Designing a nanobody against bacterial acylphosphatase

The target is a bacterial acylphosphatase, a small enzyme that hydrolyzes acyl phosphates. The site covers a glycine-rich loop, the helix that follows it, and neighboring strands and loops.

Target sequence: MLQYKLKIVGVVQGVGFRYFVRQKATRLELTGAVWNCPDGSVEVVVQGEQALLDQLVEQCKLGPAYSKVATVDVEREEVCDNLMGFEIRR

Starting nanobody: QVQLQESGGGLVQAGGSLRLSCAASGSTSSIDSMGWYRQAPGKEREFVAAILWDGNTNYRDSVKGRFTISRDNAKNTVYLQMNSLKPEDTAVYYCAAEDISPLYGGNYWGQGTQVTVSS

Folding the sequences together gives this model.
Amino acid sequence: MLQYKLKIVGVVQGVGFRYFVRQKATRLELTGAVWNCPDGSVEVVVQGEQALLDQLVEQCKLGPAYSKVATVDVEREEVCDNLMGFEIRR
Amino acid sequence: QVQLQESGGGLVQAGGSLRLSCAASGSTSSIDSMGWYRQAPGKEREFVAAILWDGNTNYRDSVKGRFTISRDNAKNTVYLQMNSLKPEDTAVYYCAAEDISPLYGGNYWGQGTQVTVSS
Repeated sequence: MLQYKLKIVGVVQGVGFRYFVRQKATRLELTGAVWNCPDGSVEVVVQGEQALLDQLVEQCKLGPAYSKVATVDVEREEVCDNLMGFEIRR
Repeated sequence: QVQLQESGGGLVQAGGSLRLSCAASGSTSSIDSMGWYRQAPGKEREFVAAILWDGNTNYRDSVKGRFTISRDNAKNTVYLQMNSLKPEDTAVYYCAAEDISPLYGGNYWGQGTQVTVSS
């Protein structure tokens, strides 16, 4: 069980990115949350096995149709509490 | 659960202006953003502009300074003011909305409105 924090920069807000992330994470049985940041980025916190986390990162680099992903920064974090499900925030 | 209706398209000379409208109806309380996309013949649909729940806006680089997105919350309507139009702006313009409802969340699309800019 690992935890990643992603910061996704580009044309990523207002293009369905958060639903794209939830859909992909749910299919991979990953748990966490995704939200829009005031600086125009999208951030994700996600827990699971490393191989599945890395697959989600690769999906985020592609992004949904109509997005333009410039960067995806990945930070490995310590798991303090298990997250339940996958939540979209504002 | 969310229906989007565009209006305001038409034929205009290069350098001219148009104002597009998109009215949202149905279950609109959890719409988090609304925006505009466009698709020219033989090309992929591309992002144009969006306005978020907090009022922040995002634009495609090629339209910055020429296009302005705004919203009337009382009418659940967004507008795209398009100035200094170029033939390259010719496309079908689609309204889109992001709904964050747990049960019905997703992306919703309008039917599109044609914008044609003659040289």

Numbering runs sequentially along each chain rather than by an antibody scheme, and residues belong to the binder unless marked as the target's. All structures and outcomes here are computed rather than measured, so real binding may differ. Each candidate is compared with its parent, the best design so far.

1. Would Ser101Asp be a predicted gain or loss for binding? Neither one. Ser101, in CDR3, only grazes target Tyr19, and aspartate finds no lasting partner, so the new charge seems to have little to act on. The starting design remains the parent.

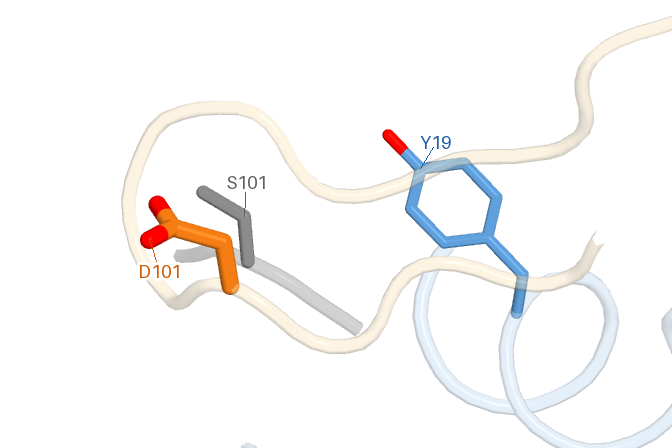
Ser101Asp beside target Tyr19, with the old side chain gray, the new one orange and the target residue blue. In every panel, a dashed line is a polar contact in that particular model; the description keeps to bonds found in a majority of the models.

2. Should Ser30Lys + Asp32Ser be expected to gain binding? No, it shows a large predicted loss and is dropped. In CDR1, Ser30 merely brushes target Arg90, but Asp32 forms salt bridges with target Arg18 and Arg90. The candidate cannot be placed reliably on the target. Losing those bridges is the likeliest cause, though a lysine near Arg90 could add repulsion.

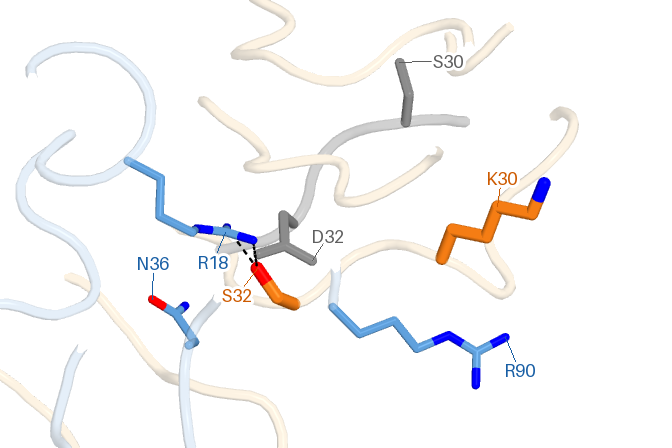
Ser30Lys + Asp32Ser with target Arg18, Asn36 and Arg90.

3. How does Tyr104Asp + Asn107Phe alter the modelled interaction? It leaves it about the same, and the parent stays. Both sit in CDR3, where position 104 holds no stable contact either way. Phe107 rests against target Val15 and Gly16, whereas asparagine only skims Gly16, and Ile31 gains a backbone hydrogen bond to target Arg90. Extra contacts need not make a better design.

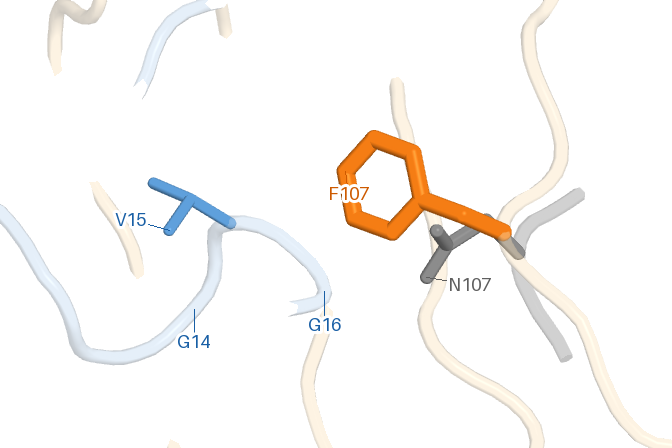
Asn107Phe with target Gly14, Val15 and Gly16.

4. Would Ser33Asn + Asp99Phe + Asn107Ser be a gain or a loss for binding? A large predicted loss, so none is kept. Ser33 in CDR1 and Asn107 lie lightly against target Gly14 and Gly16 respectively, while Asp99 in CDR3 makes a backbone hydrogen bond to target Tyr19. No convincing complex emerges after the edits. Added bulk may crowd the interface, but no single edit can be blamed.

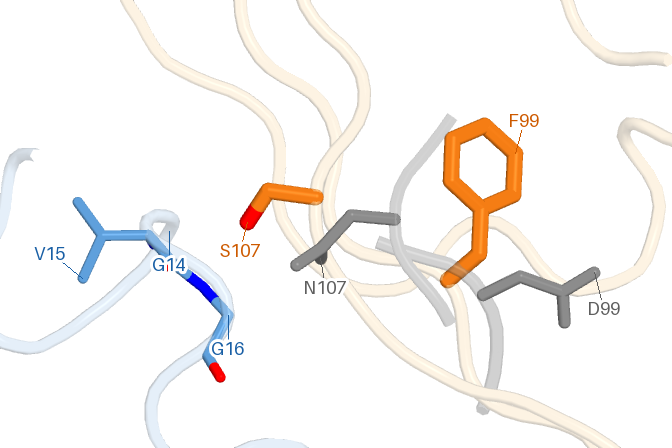
Asp99Phe + Asn107Ser with target Gly14, Val15 and Gly16.

5. Should Ile31Tyr + Ile100Asn + Gly105Phe count as a gain of binding? No, it is predicted to lose binding and is set aside. Ile31 in CDR1 and Gly105 in CDR3 hardly reach the target, but Ile100 nestles against target Tyr19, Ile88 and Arg90. Polar asparagine may suit that patch poorly, although the candidate's placement is too uncertain to show it.

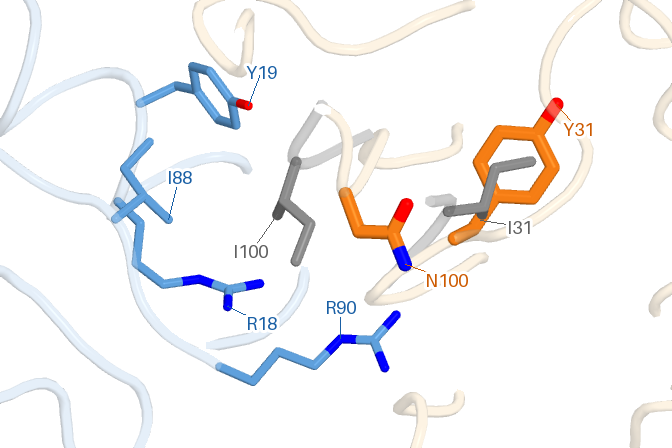
Ile31Tyr + Ile100Asn overlaid on the parent's pose, with target Tyr19, Ile88 and Arg90.

6. How does Leu52Phe + Ile100Leu alter the predicted interaction? It enhances it, and this candidate becomes the parent. In CDR2, Leu52 touches target Gln13, and the broader phenylalanine also covers target Gly14, whose lack of a side chain leaves backbone accessible. Leu100 keeps target Ile88 but gives up isoleucine's contacts with target Tyr19 and Arg90. The ring may supply the gain, but the edits arrive together.

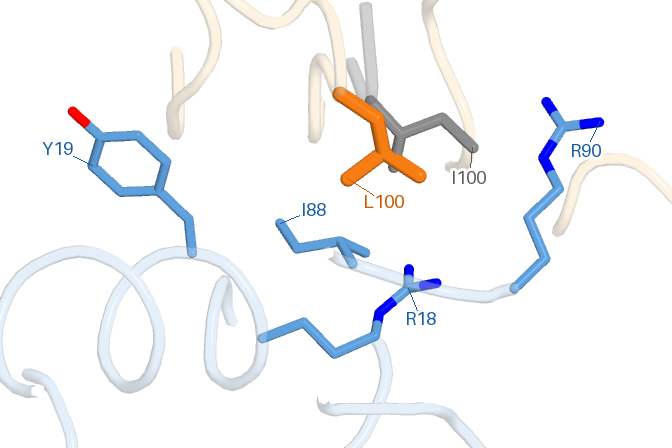
Ile100Leu with target Arg18, Tyr19, Ile88 and Arg90.

7. Would Gly105Glu + Gly106Phe help or hurt binding? It is predicted to hurt, so both CDR3 glycines stay. Position 105 trades a backbone hydrogen bond to target Tyr19 for packing, and position 106 loses its faint touch on that residue. Ile31 and Leu100 gain contact with target Arg90, but Glu98 and Trp109 stop packing against target Gly16 and Tyr66 respectively. Replacing flexible glycines may reshape the loop.

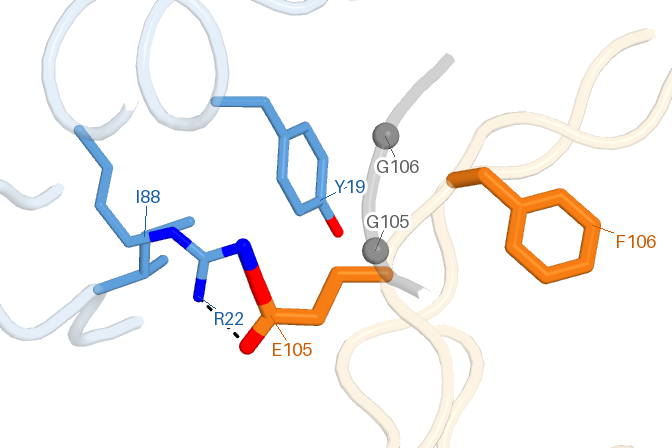
Gly105Glu + Gly106Phe with target Tyr19, Arg22 and Ile88.

8. Should Asp32Trp be considered a gain-of-binding edit? No, predicted binding falls sharply, and it is discarded. Aspartate pairs with target Arg18 and Arg90, whereas bulky, neutral tryptophan cannot form salt bridges and yields no dependable complex. This lone edit shows that position 32 matters, probably through charge, size or both.

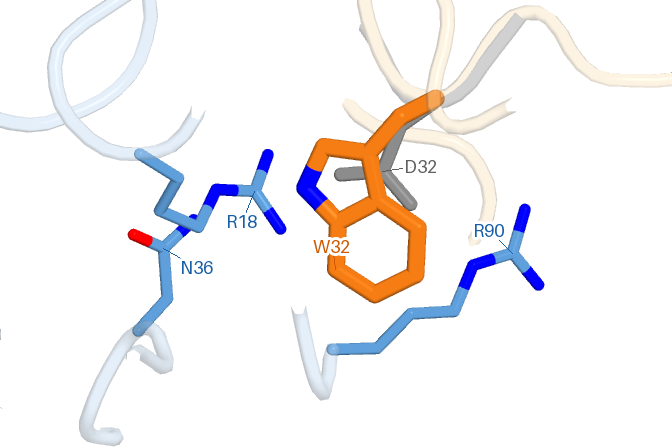
Asp32Trp overlaid on the parent's pose, with target Arg18, Asn36 and Arg90.

9. What does Glu98Gln + Pro102Gly do to the modelled interaction? It greatly diminishes it, and the parent stands. In CDR3, Glu98 lies against target Gly14 and Gly16, hydrogen-bonds to the latter's backbone and forms a salt bridge with target Arg18. Pro102 just reaches target Arg22. The candidate has no well-defined binding position. Glutamine keeps the shape but lacks the charge, a plausible cause, though glycine may also loosen the loop.

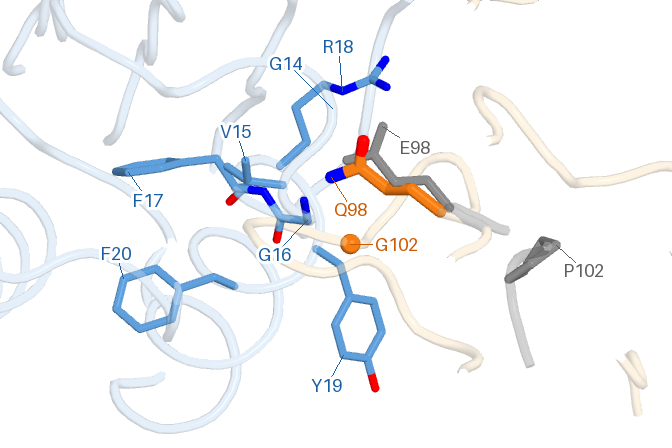
Glu98Gln + Pro102Gly overlaid on the parent's pose, with target Gly14 through Phe20.

10. Would Asp32Glu + Glu98Thr + Ser101Gln be a gain or a loss? A large loss in predicted binding, so it goes no further. Ser101 is peripheral, but the other edits change both partners of target Arg18, and no reliable arrangement remains. Threonine is shorter than glutamate and uncharged, while Glu32 keeps its charge but may reach too far.

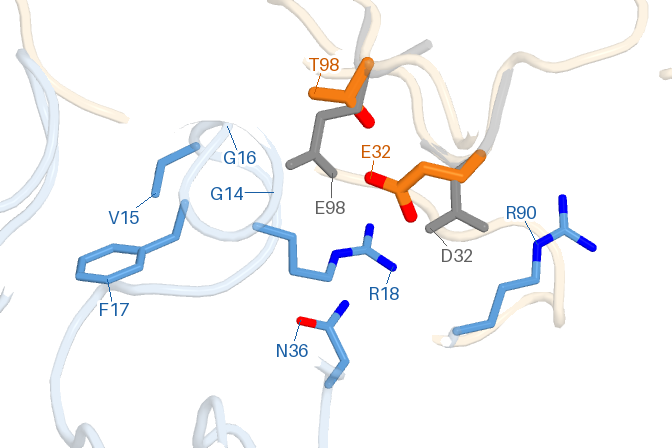
Asp32Glu + Glu98Thr overlaid on the parent's pose, with target Gly16, Arg18 and Arg90.

11. Should Tyr104Ser be expected to gain binding? No, predicted binding is about unchanged, and the edit is not kept. Neither side chain contacts the target steadily, which suggests that the ring contributes little in this parent.

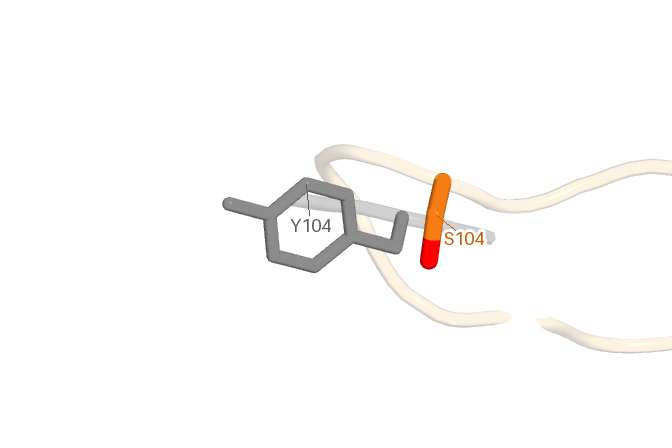
Tyr104Ser, with no target residue near enough to draw.

12. How does Phe52Leu + Tyr104Asp + Asn107Phe alter the computed interaction? It diminishes it, so the parent is retained. Phe107 again meets target Val15 and Gly16, and Asp104 has no partner. Position 52 and Glu98 both lose target Gly14, and Glu98 loses its hydrogen bond to target Gly16. Since the other two edits are neutral together in candidate 3, suspicion falls on Phe52Leu, although the parents differ.

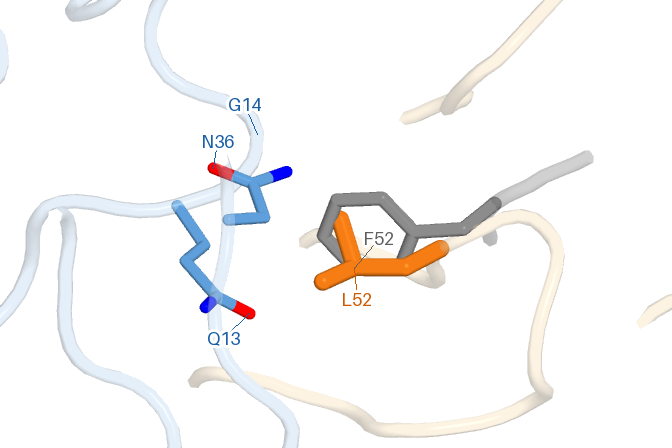
Phe52Leu with target Gln13, Gly14 and Asn36.

13. Would Asp99Gly + Leu103Asp + Gly106Leu raise or lower predicted binding? Neither, and the parent is unchanged. In CDR3, positions 99 and 103 lack stable contacts before and after. Gly106 skims target Tyr19, whereas Leu106 makes hydrophobic contact with target Val15 and Tyr66. Leu100 moves from target Ile88 to Arg90, and Tyr104 takes its place. However, Tyr37 and Glu98 lose packing against target Val15 and Gly16 respectively, so the changes may cancel.

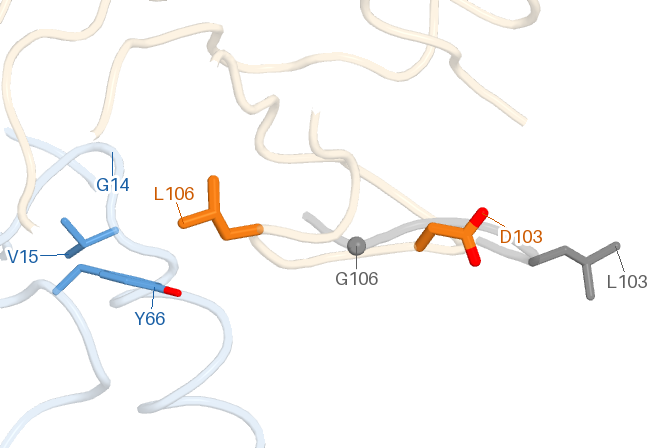
Leu103Asp + Gly106Leu, with the parent overlaid on the new pose, near target Gly14, Val15 and Tyr66.

14. Should Phe52Thr + Leu103Asp + Gly106Leu be considered a gain-of-binding candidate? Yes, it shows a large predicted gain and becomes the parent. Thr52 keeps target Gln13 but releases Gly14, Asp103 grazes target Tyr19, and Leu106 again meets target Val15 and Tyr66. The binder shifts: Tyr37 loses target Val15, but Phe47 reaches target Tyr66, Ala50 covers target Gly14, and Asn56 hydrogen-bonds to target Gln13. The smaller threonine may let CDR2 settle closer.

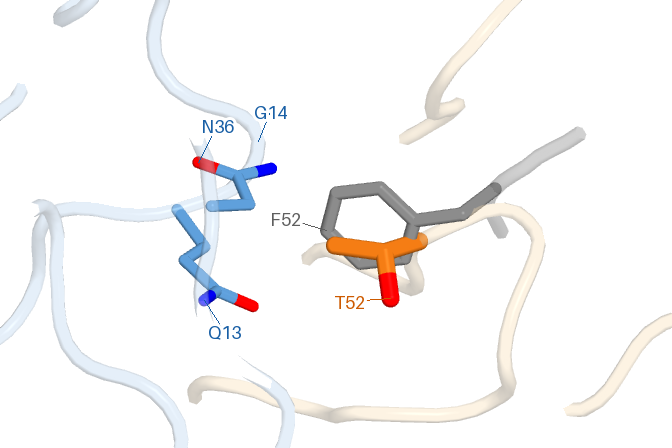
Phe52Thr with target Gln13, Gly14 and Asn36.

15. How does Asp32Glu + Asn58Leu + Glu98Lys change the predicted interaction? It weakens it severely, and the edits are dropped. Asn58 in CDR2 touches target Val11 and hydrogen-bonds to the backbone of target Gln13, a bond leucine's side chain cannot make. Lys98 reverses the charge facing target Arg18, and Glu32 lengthens that arginine's other partner. With no trustworthy complex to inspect, any of these could contribute.

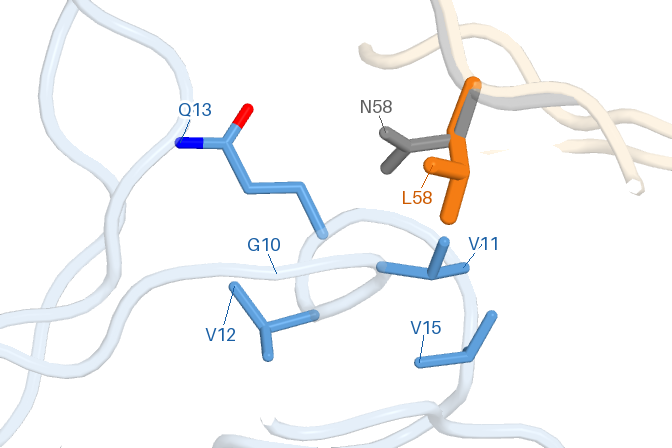
Asn58Leu overlaid on the parent's pose, with target Val11, Val12 and Gln13.

16. Would Asp99Gly be a gain or a loss for binding? A predicted gain, and it is carried forward. Neither residue holds a steady contact with the target, so direct contacts do not explain the result. Glycine may allow CDR3 a more comfortable backbone shape.

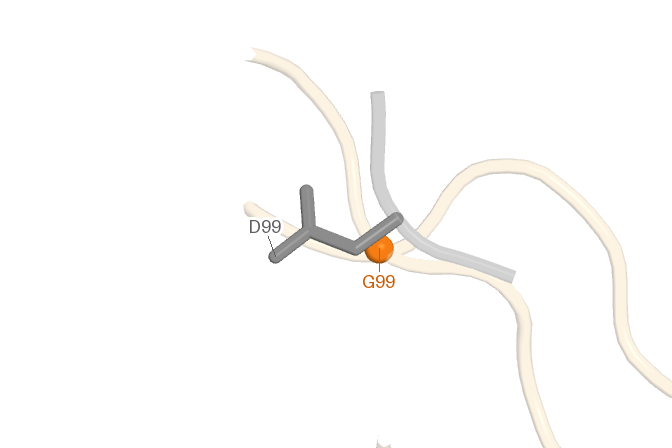
Asp99Gly, with no target residue near enough to draw.

The best design is candidate 16, which carries Leu52Thr + Asp99Gly + Ile100Leu + Leu103Asp + Gly106Leu. Its interface is confidently modelled, and it is predicted to bind far better than the start. It differs from candidate 13 only by Phe52Thr, which isolates a benefit of threonine in this setting.

Final sequence: QVQLQESGGGLVQAGGSLRLSCAASGSTSSIDSMGWYRQAPGKEREFVAAITWDGNTNYRDSVKGRFTISRDNAKNTVYLQMNSLKPEDTAVYYCAAEGLSPDYGLNYWGQGTQVTVSS

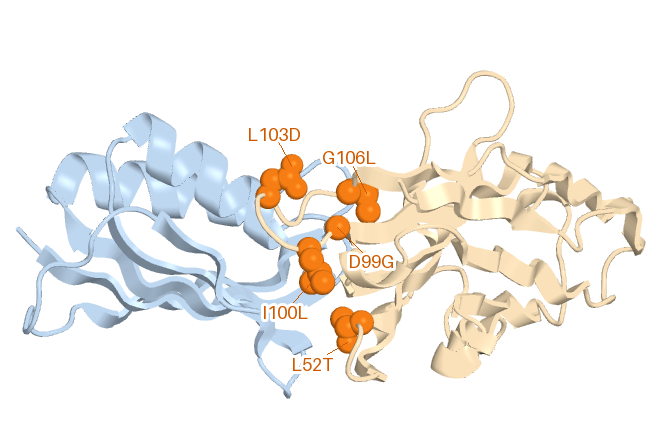
The final complex, with the target pale blue, the binder pale orange and side chains that differ from the start as orange spheres.

What does this target want from a binder? The predictions favor acidic side chains facing its arginines: aspartate at 32 for target Arg18 and Arg90, and glutamate at 98 for target Arg18 and the Gly16 backbone. Along the target's glycine-rich loop they favor compact residues, namely Ala50, Thr52 and the hydrogen-bonding Asn56 and Asn58. Smaller is not always better at 52, however, since phenylalanine appears preferable to leucine in the earlier pose.

Around these, the favored design covers target Val15 and Tyr66 with the framework aromatics Tyr37, Phe47 and Trp109, joined by Leu106. It keeps an aliphatic residue at 100 against target Arg90, rests Tyr104 on target Ile88, and has glycine at 99. The predictions argue against disturbing Asp32 or Glu98 and, more tentatively, against a polar residue at 100 or bulk at both 105 and 106.